The target was a copper-binding protein from Pseudomonadota.

Target sequence: MPRTVIVATALALSLPIATTHAETSKATTARKADLADRVAGTYKGAVISDARGSSRDNVTITVTRVSANKVEIKSAYARIPTVTIPLEKAMDAILAARGPHVFLLDTVRSPDRLDLTIDDASWSGTRVSIHAPK

Starting nanobody (the binder), numbered sequentially along the chain: EVQLQASGGGLVQAGGSLRLSCAASRSVSSFRYSGWYRQAPGKQRELVASILSSGSTAYPDSVKGRFAISRDNAENTVYLQMNSLKPEDTAVYYCNTITRGLRFFWGQGTQVTVSS

The predicted pose of the binder on its target:
């Protein structure tokens, strides 16, 4: 896995040793937080409309960092499949700049509100927990 | 369905100005995000201006102070005013939007050519 902790200048540290998760994570140089770190978390919201015209309150979306500026979107709602979305920054917004998915978060006016569209299912919600940067 | 029609491109001398228009088939006041992007041959598409439903605008340093994005609700149009144009601004310019229904739409490109 070339990932869970990326970006290394491994200075005075001897190279990785077989260790517990906590020690391995702390022994590597903490990487700079990126766009995926800034938006990661659990969001509670609602499906506004899906591909069949349905709506549903109380739908939770989990946003998890999978690599630099890239997140996995997961939910239990059948018409929102698990997808990976690369993110771009447009100054005050974090968004997916290309289709087919919509990801939009306004970092200034509503930094905890997330708008998504995946497979024509549109969802909006508010972050209820923030993951620490990895 | 939202259709976006970008226009206003053309040939202009360095130092000149152009105003690009992105006419929308639905009210622009309902858009959550609108952006102008450009793509020069052999290069990746880059953002040059964005406007959020809050009215907040943003620009990269390469065009800040020269380009201005705005919305005109009466004309259902998003504009890009480009001043002090340089040859490196030569590109195909595209507009896009995320609607209130959270759908992503792109307009066709309009060519801007800045001669020295």
């Amino acid at each position: 896995m070339p990932r869970t902790v990326i970006v290394a200048t491994a200075l005075a540290l001897s190279l990785p040793i077989a260790t517990t998760h906590a020690e391995t994570s702390k022994a590597t140089t903490a990487r700079k937080a990126d766009l995926a770190d800034r938006v990661a978390g659990t969001y509670k919201g609602a499906v506004i409309s899906d591909a069949r015209g349905s709506s549903r309150d109380n739908v939770t979306i989990t946003v998890t960092r999978v690599s630099a500026n890239k997140v996995e979107i997961k939910s239990a709602y059948a018409r929102i499949p698990t997808v990976t979305i690369p993110l771009e920054k447009a100054m005050d917004a974090i968004l997916a700049a290309r289709g087919p998915h919509v990801f939009l978060l306004d970092t200034v006016r509503s930094p905890d509100r997330l708008d998504l569209t995946i497979d024509d299912a549109s969802w909006s919600g508010t972050r209820v927990s923030i993951h620490a940067p990895k | 369905e939202v259709q976006l029609q970008a226009s206003g491109g053309g040939l202009v001398q360095a130092g000149g100005s152009l105003r690009l228009s992105c006419a929308a088939s639905r009210s622009v006041s309902s858009f959550r995000y609108s952006g102008w992007y450009r793509q020069a041959p052999g290069k990746q598409r880059e953002l040059v201006a964005s406007i959020l439903s809050s009215g907040s605008t943003a620009y990269p340093d390469s065009v800040k102070g020269r380009f201005a994005i705005s919305r005109d609700n009466a004309e259902n149009t998003v504009y890009l005013q480009m001043n002090s144009l340089k040859p490196e601004d030569t590109a195909v310019y595209y507009c896009n939007t995320i609607t209130r229904g959270l759908r992503f739409f792109w307009g066709q490109g309009t060519q801007v050519t800045v001669s020295s």

All structures and binding outcomes below were predicted by computation, and none was measured experimentally.

## Design 1: positions 102 and 104

With serine in place of Leu102 and methionine in place of Phe104, both in CDR3, the binder scored about level with the starting sequence. Neither version could be placed on the target with confidence, so there were no reliable contacts to compare. The starting sequence remained the working design.

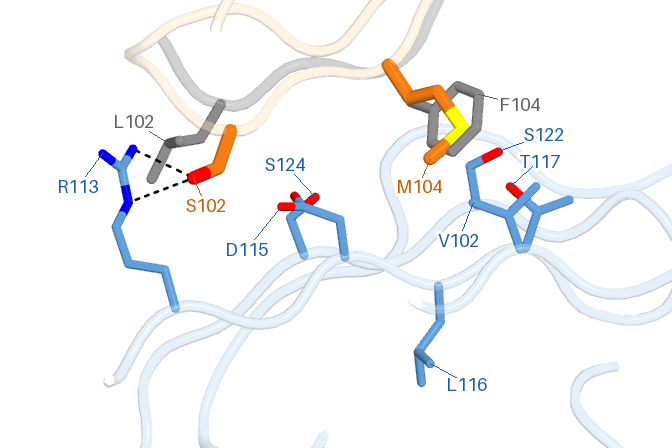
Binder Ser102 and Met104 with target residues including Val102, Asp115 and Thr117, the old binder superposed on the new pose (old side chains gray, new ones orange, target residues blue). In every panel, a dashed line is a polar contact in that particular model; some don't hold up in repeat predictions, and the text doesn't count them.

## Design 2: position 58

Glycine in place of Ala58, in CDR2, scored far above the working design. The binder now had a defined position on the target, with Gly58 grazing Met91 in a target loop. So light a contact could hardly explain the gain, but removing the methyl group may have allowed a closer approach or a different backbone conformation. This became the working design.

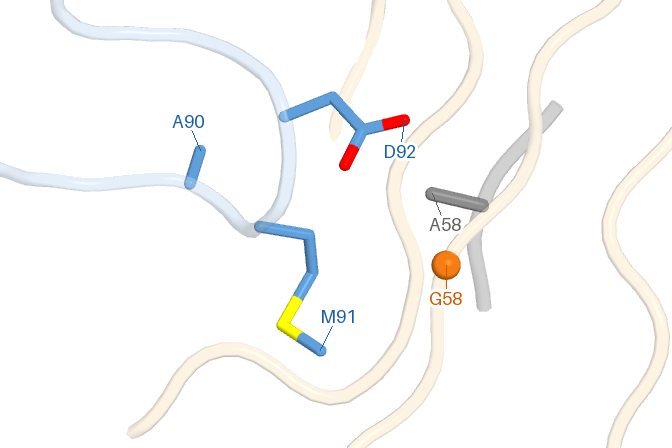
Glycine in place of binder Ala58, with target Ala90, Met91 and Asp92.

## Design 3: position 101

Valine in place of Gly101, in CDR3, was computed to be unfavorable. The glycine had only brushed target Ser122, whereas the valine formed a backbone hydrogen bond to it. The contacts therefore did not explain the decline, and Gly101 was retained.

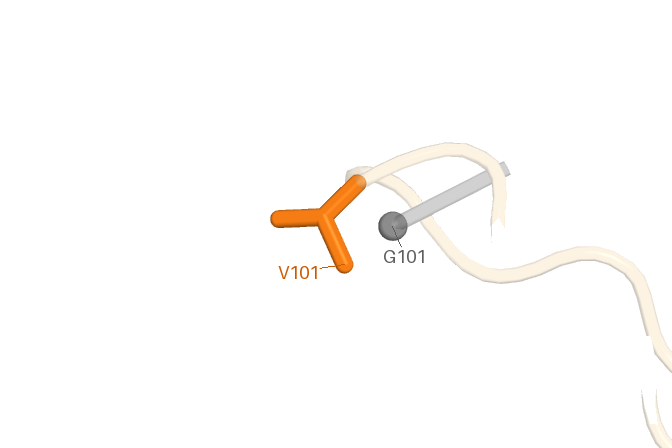
Valine in place of binder Gly101, with no target residue near enough to be drawn.

## Design 4: positions 32 and 50

Glutamine in place of Arg32 (CDR1), together with isoleucine in place of Ser50 (CDR2), scored far below the working design. Arg32 had rested against target Leu104 and formed a salt bridge with target Asp115, while Ser50 had lain just within reach of target Ala90 and Met91. The variant had no reliable placement. Neutral glutamine cannot form a salt bridge, and isoleucine may have crowded the target loop, but the two effects could not be separated. Both substitutions were discarded.

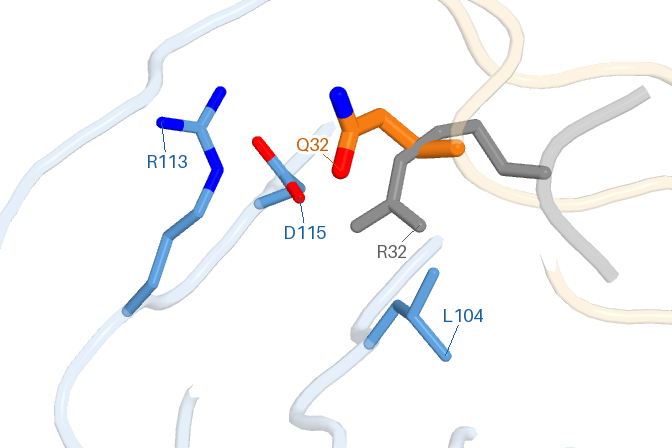
Glutamine in place of binder Arg32, with target Leu104, Arg113 and Asp115.

## Design 5: position 104

Serine in place of Phe104 scored above the working design. The phenylalanine had made only glancing contact with target Gly99 and Val102. Serine sat against target Ala97 and hydrogen-bonded to its backbone, suggesting that a small polar group suited this loop better than a largely unused aromatic ring.

Other contacts rearranged. Binder Ile98 moved from target Leu104 to Ala97, binder Arg45 exchanged a salt bridge with target Glu88 for packing against target Arg98, and binder Tyr33 lost contact with target Ala93. Ser104 was carried forward alongside Gly58.

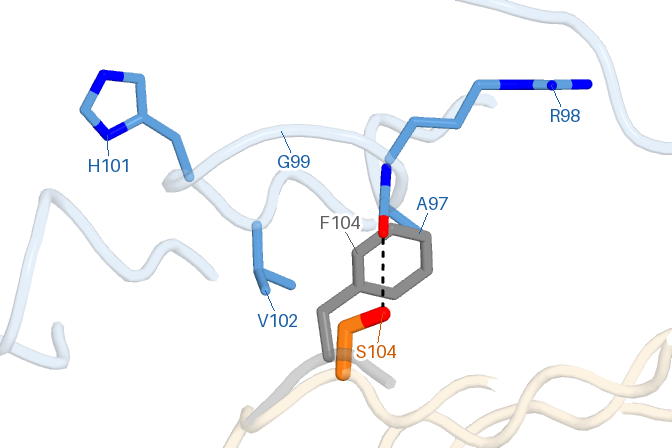
Serine in place of binder Phe104, with target residues including Ala97, Gly99 and Val102.

## Design 6: positions 98 and 102

Leucine in place of Ile98 and glycine in place of Leu102, both in CDR3, were computed to be strongly unfavorable together. Ile98 had packed against target Ala97 and Val102, but its replacement met target Asp115 instead. Leu102 had lain against target Asp115 and Ser122, with a backbone hydrogen bond to Thr117; glycine merely skimmed target Ile48 and Ser122.

The binder shifted, its Arg32 leaving target Leu104 and approaching the like-charged target Arg113. Its Tyr33 and Arg45 also lost contacts. CDR3 seemed to have lost its hold on the target strands, although neither substitution could be singled out. The working design was unchanged.

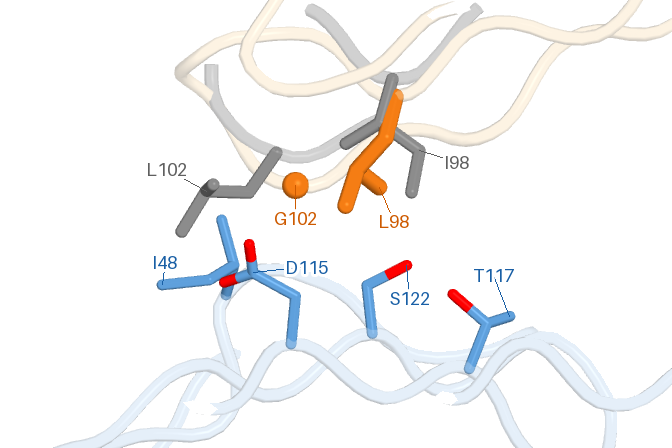
Binder Leu98 and Gly102 with target Ile48, Asp115, Thr117 and Ser122, the old binder superposed on the new pose.

## Design 7: positions 102 and 103

The binder carrying valine in place of Leu102 and leucine in place of Arg103 scored far below the working design. Valine kept the backbone hydrogen bond to target Thr117 and packed against target Asp115 and Leu116. Leu103, however, only grazed target Ser122, whereas the arginine had lain against target Asp120 in a salt bridge.

The pose moved, bringing binder Arg32 near target Arg113 and separating binder Leu47 from target Met91. Position 103 lost more contact and was the likelier cause, but this design did not isolate it. Neither substitution was kept.

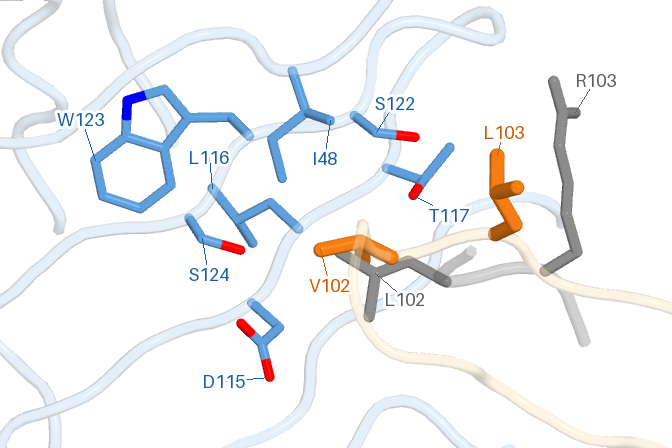
Binder Val102 and Leu103 with target residues including Asp115, Leu116, Thr117 and Ser122.

## Design 8: position 33

Arginine in place of Tyr33, in CDR1, was computed to be highly unfavorable. The tyrosine had covered a nonpolar patch formed by Ala90, Leu95 and Leu104 on the target strands, and with arginine the complex could no longer be modelled with confidence. The patch probably suited a flat aromatic ring and offered nothing to compensate for burying a charge. Tyr33 stayed.

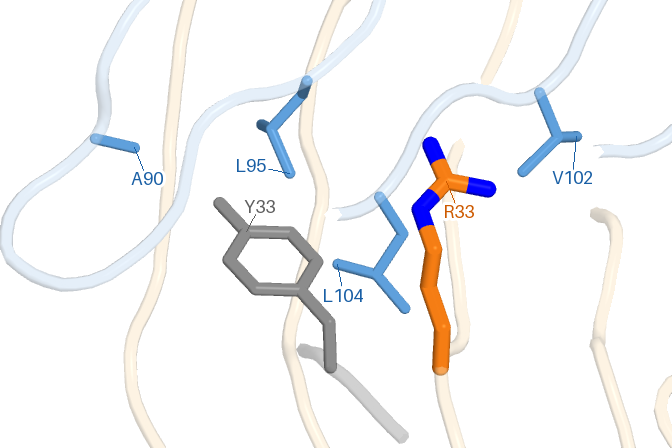
Arginine in place of binder Tyr33, with target Ala90, Leu95, Val102 and Leu104.

## Design 9: position 103

Tyrosine in place of Arg103 scored below the working design. The ring packed against target Thr117, but the arginine's packing and salt bridge with target Asp120 were gone. A long, positively charged side chain appeared to fit better beside this acidic loop residue, and the arginine was retained.

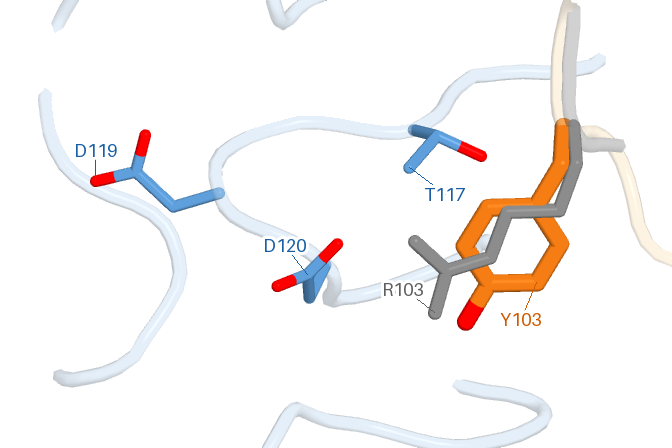
Tyrosine in place of binder Arg103, with target Thr117, Asp119 and Asp120.

## Design 10: position 32

With tyrosine in place of Arg32, the design scored far below the working design. Tyrosine still packed against target Leu104 but could not form the salt bridge with target Asp115. The neighboring Tyr33 lost contact with target Ala90 and Leu104, and binder Leu47 with target Met91. This single substitution suggested that packing alone was insufficient at position 32, and that the charge pair helped seat CDR1. It was not adopted.

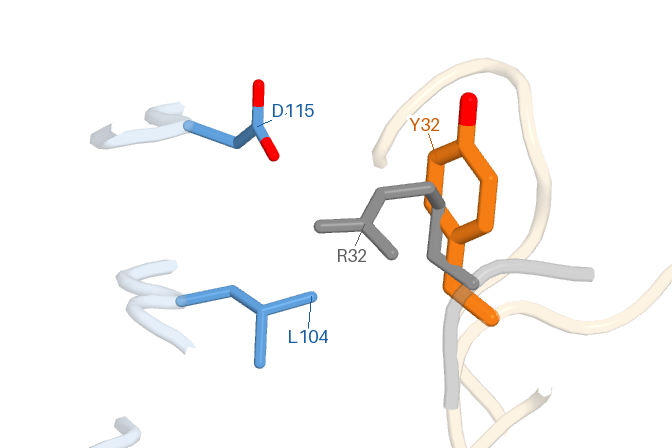
Tyrosine in place of binder Arg32, with target Leu104 and Asp115.

## Design 11: positions 58 and 104

Glutamate in place of Gly58, combined with methionine in place of Ser104, was computed to be very unfavorable. The model no longer settled on a dependable pose. Glutamate added bulk and charge where glycine had just reached target Met91, and methionine lacked the hydroxyl with which serine could bond to the backbone of target Ala97. Either could have been responsible, and both earlier residues were kept.

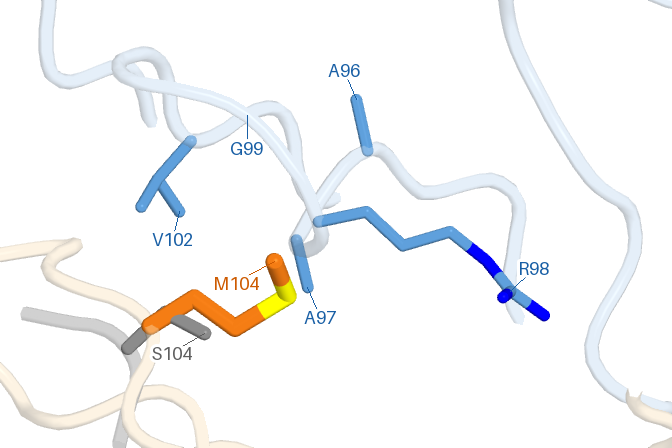
Methionine in place of binder Ser104, with target residues including Ala97, Arg98 and Val102, the variant superposed on the earlier design's pose.

## Design 12: positions 32 and 102

Lysine in place of Arg32 and isoleucine in place of Leu102 together scored above the working design. Lysine preserved the salt bridge with target Asp115 and the contact with target Leu104, and also packed against the aspartate. Isoleucine kept the contact with Asp115 and the backbone hydrogen bond to target Thr117, while trading target Ser122 for the nonpolar Val102 and Leu116. Binder Ile98 regained contact with target Leu104.

These conservative substitutions seemed to tighten the packing while preserving the polar interactions, though the gain could not be assigned to either alone. Both entered the working design.

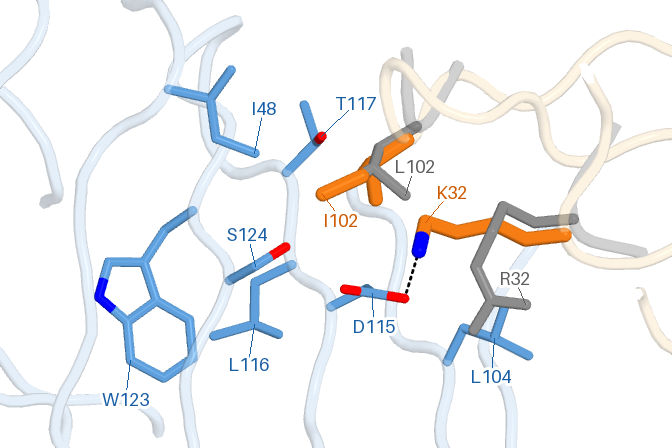
Binder Lys32 and Ile102 with target residues including Leu104, Asp115, Leu116 and Thr117.

## Design 13: position 56

Histidine in place of Ser56, in CDR2, was computed to be roughly neutral. The serine's hydrogen bond to target Asp92 gave way to packing against target Arg109, another loop residue. One contact may have offset the other, and Ser56 was left in place.

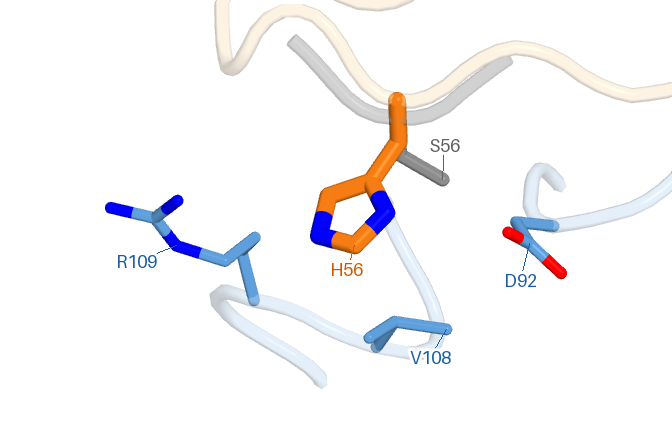
Histidine in place of binder Ser56, with target Asp92, Val108 and Arg109.

## Design 14: position 102

Valine in place of Ile102 scored on a par with the working design. It made the same contacts with target Val102, Asp115 and Leu116 and the same backbone hydrogen bond to Thr117, so isoleucine's extra carbon appeared dispensable. This pointed further toward Leu103 as the problem in design 7, although the surrounding sequence differed. Ile102 was retained.

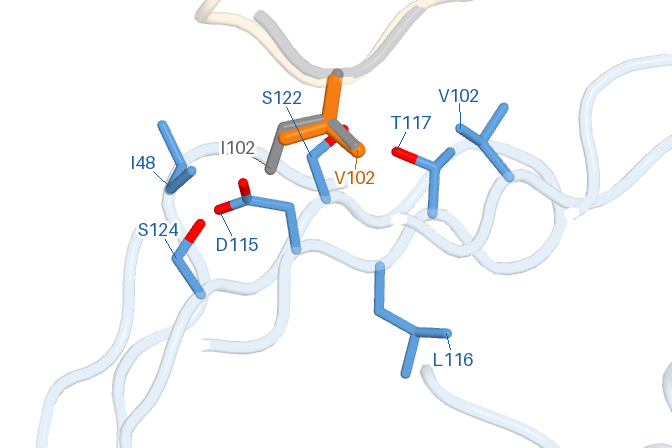
Valine in place of binder Ile102, with target residues including Val102, Asp115, Leu116 and Thr117.

## Design 15: position 101

Threonine in place of Gly101 made little computed difference. Gly101 by now formed a backbone hydrogen bond to target Ser122, and threonine kept it, while binder Leu52 lost contact with target Asp106. The position thus tolerated a branched side chain here, and the contacts did not reveal why valine had fared worse in an earlier background. The glycine stayed.

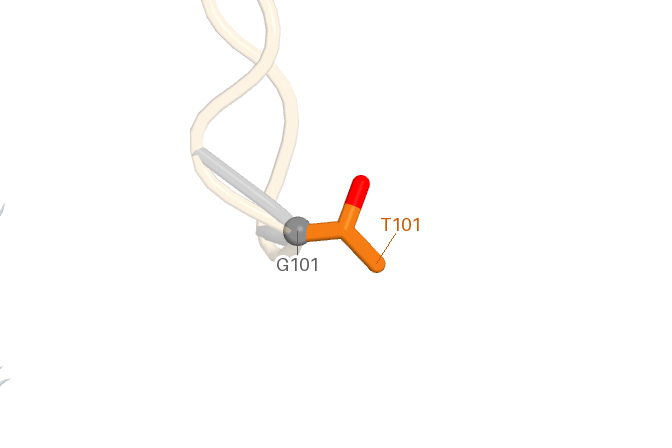
Threonine in place of binder Gly101, with no target residue within drawing distance.

## Design 16: position 57

Isoleucine in place of Thr57, in CDR2, scored about the same as the working design. Neither residue made a consistent contact with the target. The salt bridge between binder Arg103 and target Asp120 disappeared without evident cost, suggesting that this bridge was not the arginine's whole contribution. The substitution was not carried forward.

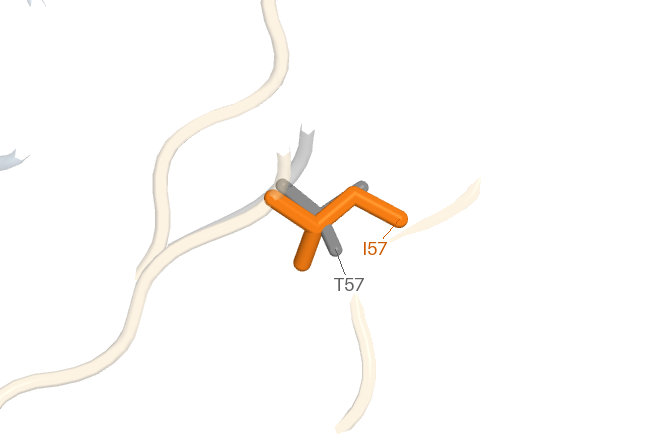
Isoleucine in place of binder Thr57, with no target residue close enough to appear.

## Design 17: positions 58 and 103

Lysine in place of Gly58 and histidine in place of Arg103 scored far below the working design. Lysine packed against target Met91 more fully than glycine had, but histidine lost the salt bridge with target Asp120 and only brushed target Thr117 and Ser122. Binder Ile98 lost its packing against target Ala97, and binder Ser104 its hydrogen bond to that residue. CDR3 appeared to have loosened, whether through one substitution or both, and neither was kept.

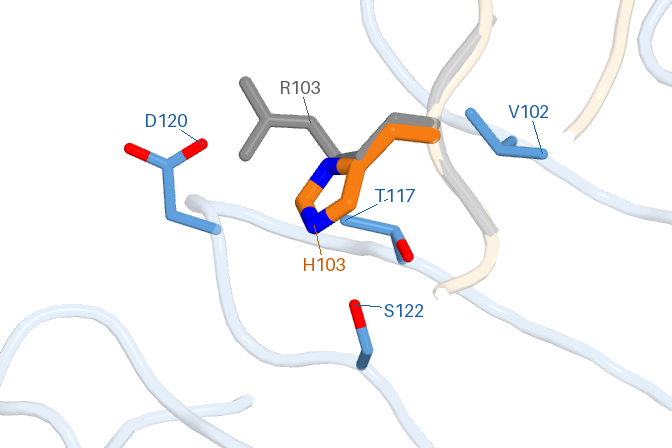
Histidine in place of binder Arg103, with target Val102, Thr117, Asp120 and Ser122.

## Final design and preferences of the target

Design 12 was the best overall. It carried Lys32, Gly58, Ile102 and Ser104, scored far above the starting nanobody and had a confidently predicted interface.

Final sequence: EVQLQASGGGLVQAGGSLRLSCAASRSVSSFKYSGWYRQAPGKQRELVASILSSGSTGYPDSVKGRFAISRDNAENTVYLQMNSLKPEDTAVYYCNTITRGIRSFWGQGTQVTVSS

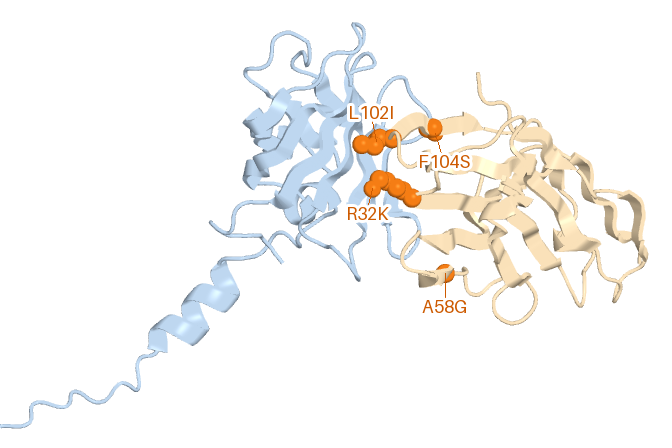
The final complex, with the target in pale blue, the binder in pale orange and side chains differing from the start as orange spheres.

The predictions favored nonpolar packing on the target strands, flanked by positive charges. In CDR1, this meant lysine or arginine at position 32 to pair with target Asp115, and the aromatic Tyr33 over target Ala90, Leu95 and Leu104. In CDR3, it meant Ile98 against target Ala97, Val102 and Leu104, isoleucine or valine at position 102, and Arg103 near target Asp120. The backbones of binder residues 101 and 102 hydrogen-bonded to target Ser122 and Thr117.

Small residues were favored beside the target loops: glycine at binder position 58 near Met91, and serine at position 104 against Ala97. Framework residues completed the interface, with Leu47 and Pro60 on target Met91 and Trp106 on target Ala97 and Arg98. Binder positions 56 and 57 tolerated the substitutions tried.

The predictions argued against removing the charge at position 32, placing a charge at position 33, or replacing Arg103. Larger residues at positions 58 and 104 also appeared best avoided, although part of that evidence came from paired substitutions. Added contacts alone did not ensure better predicted binding, and a substitution was best judged by whether the rest of the interface held.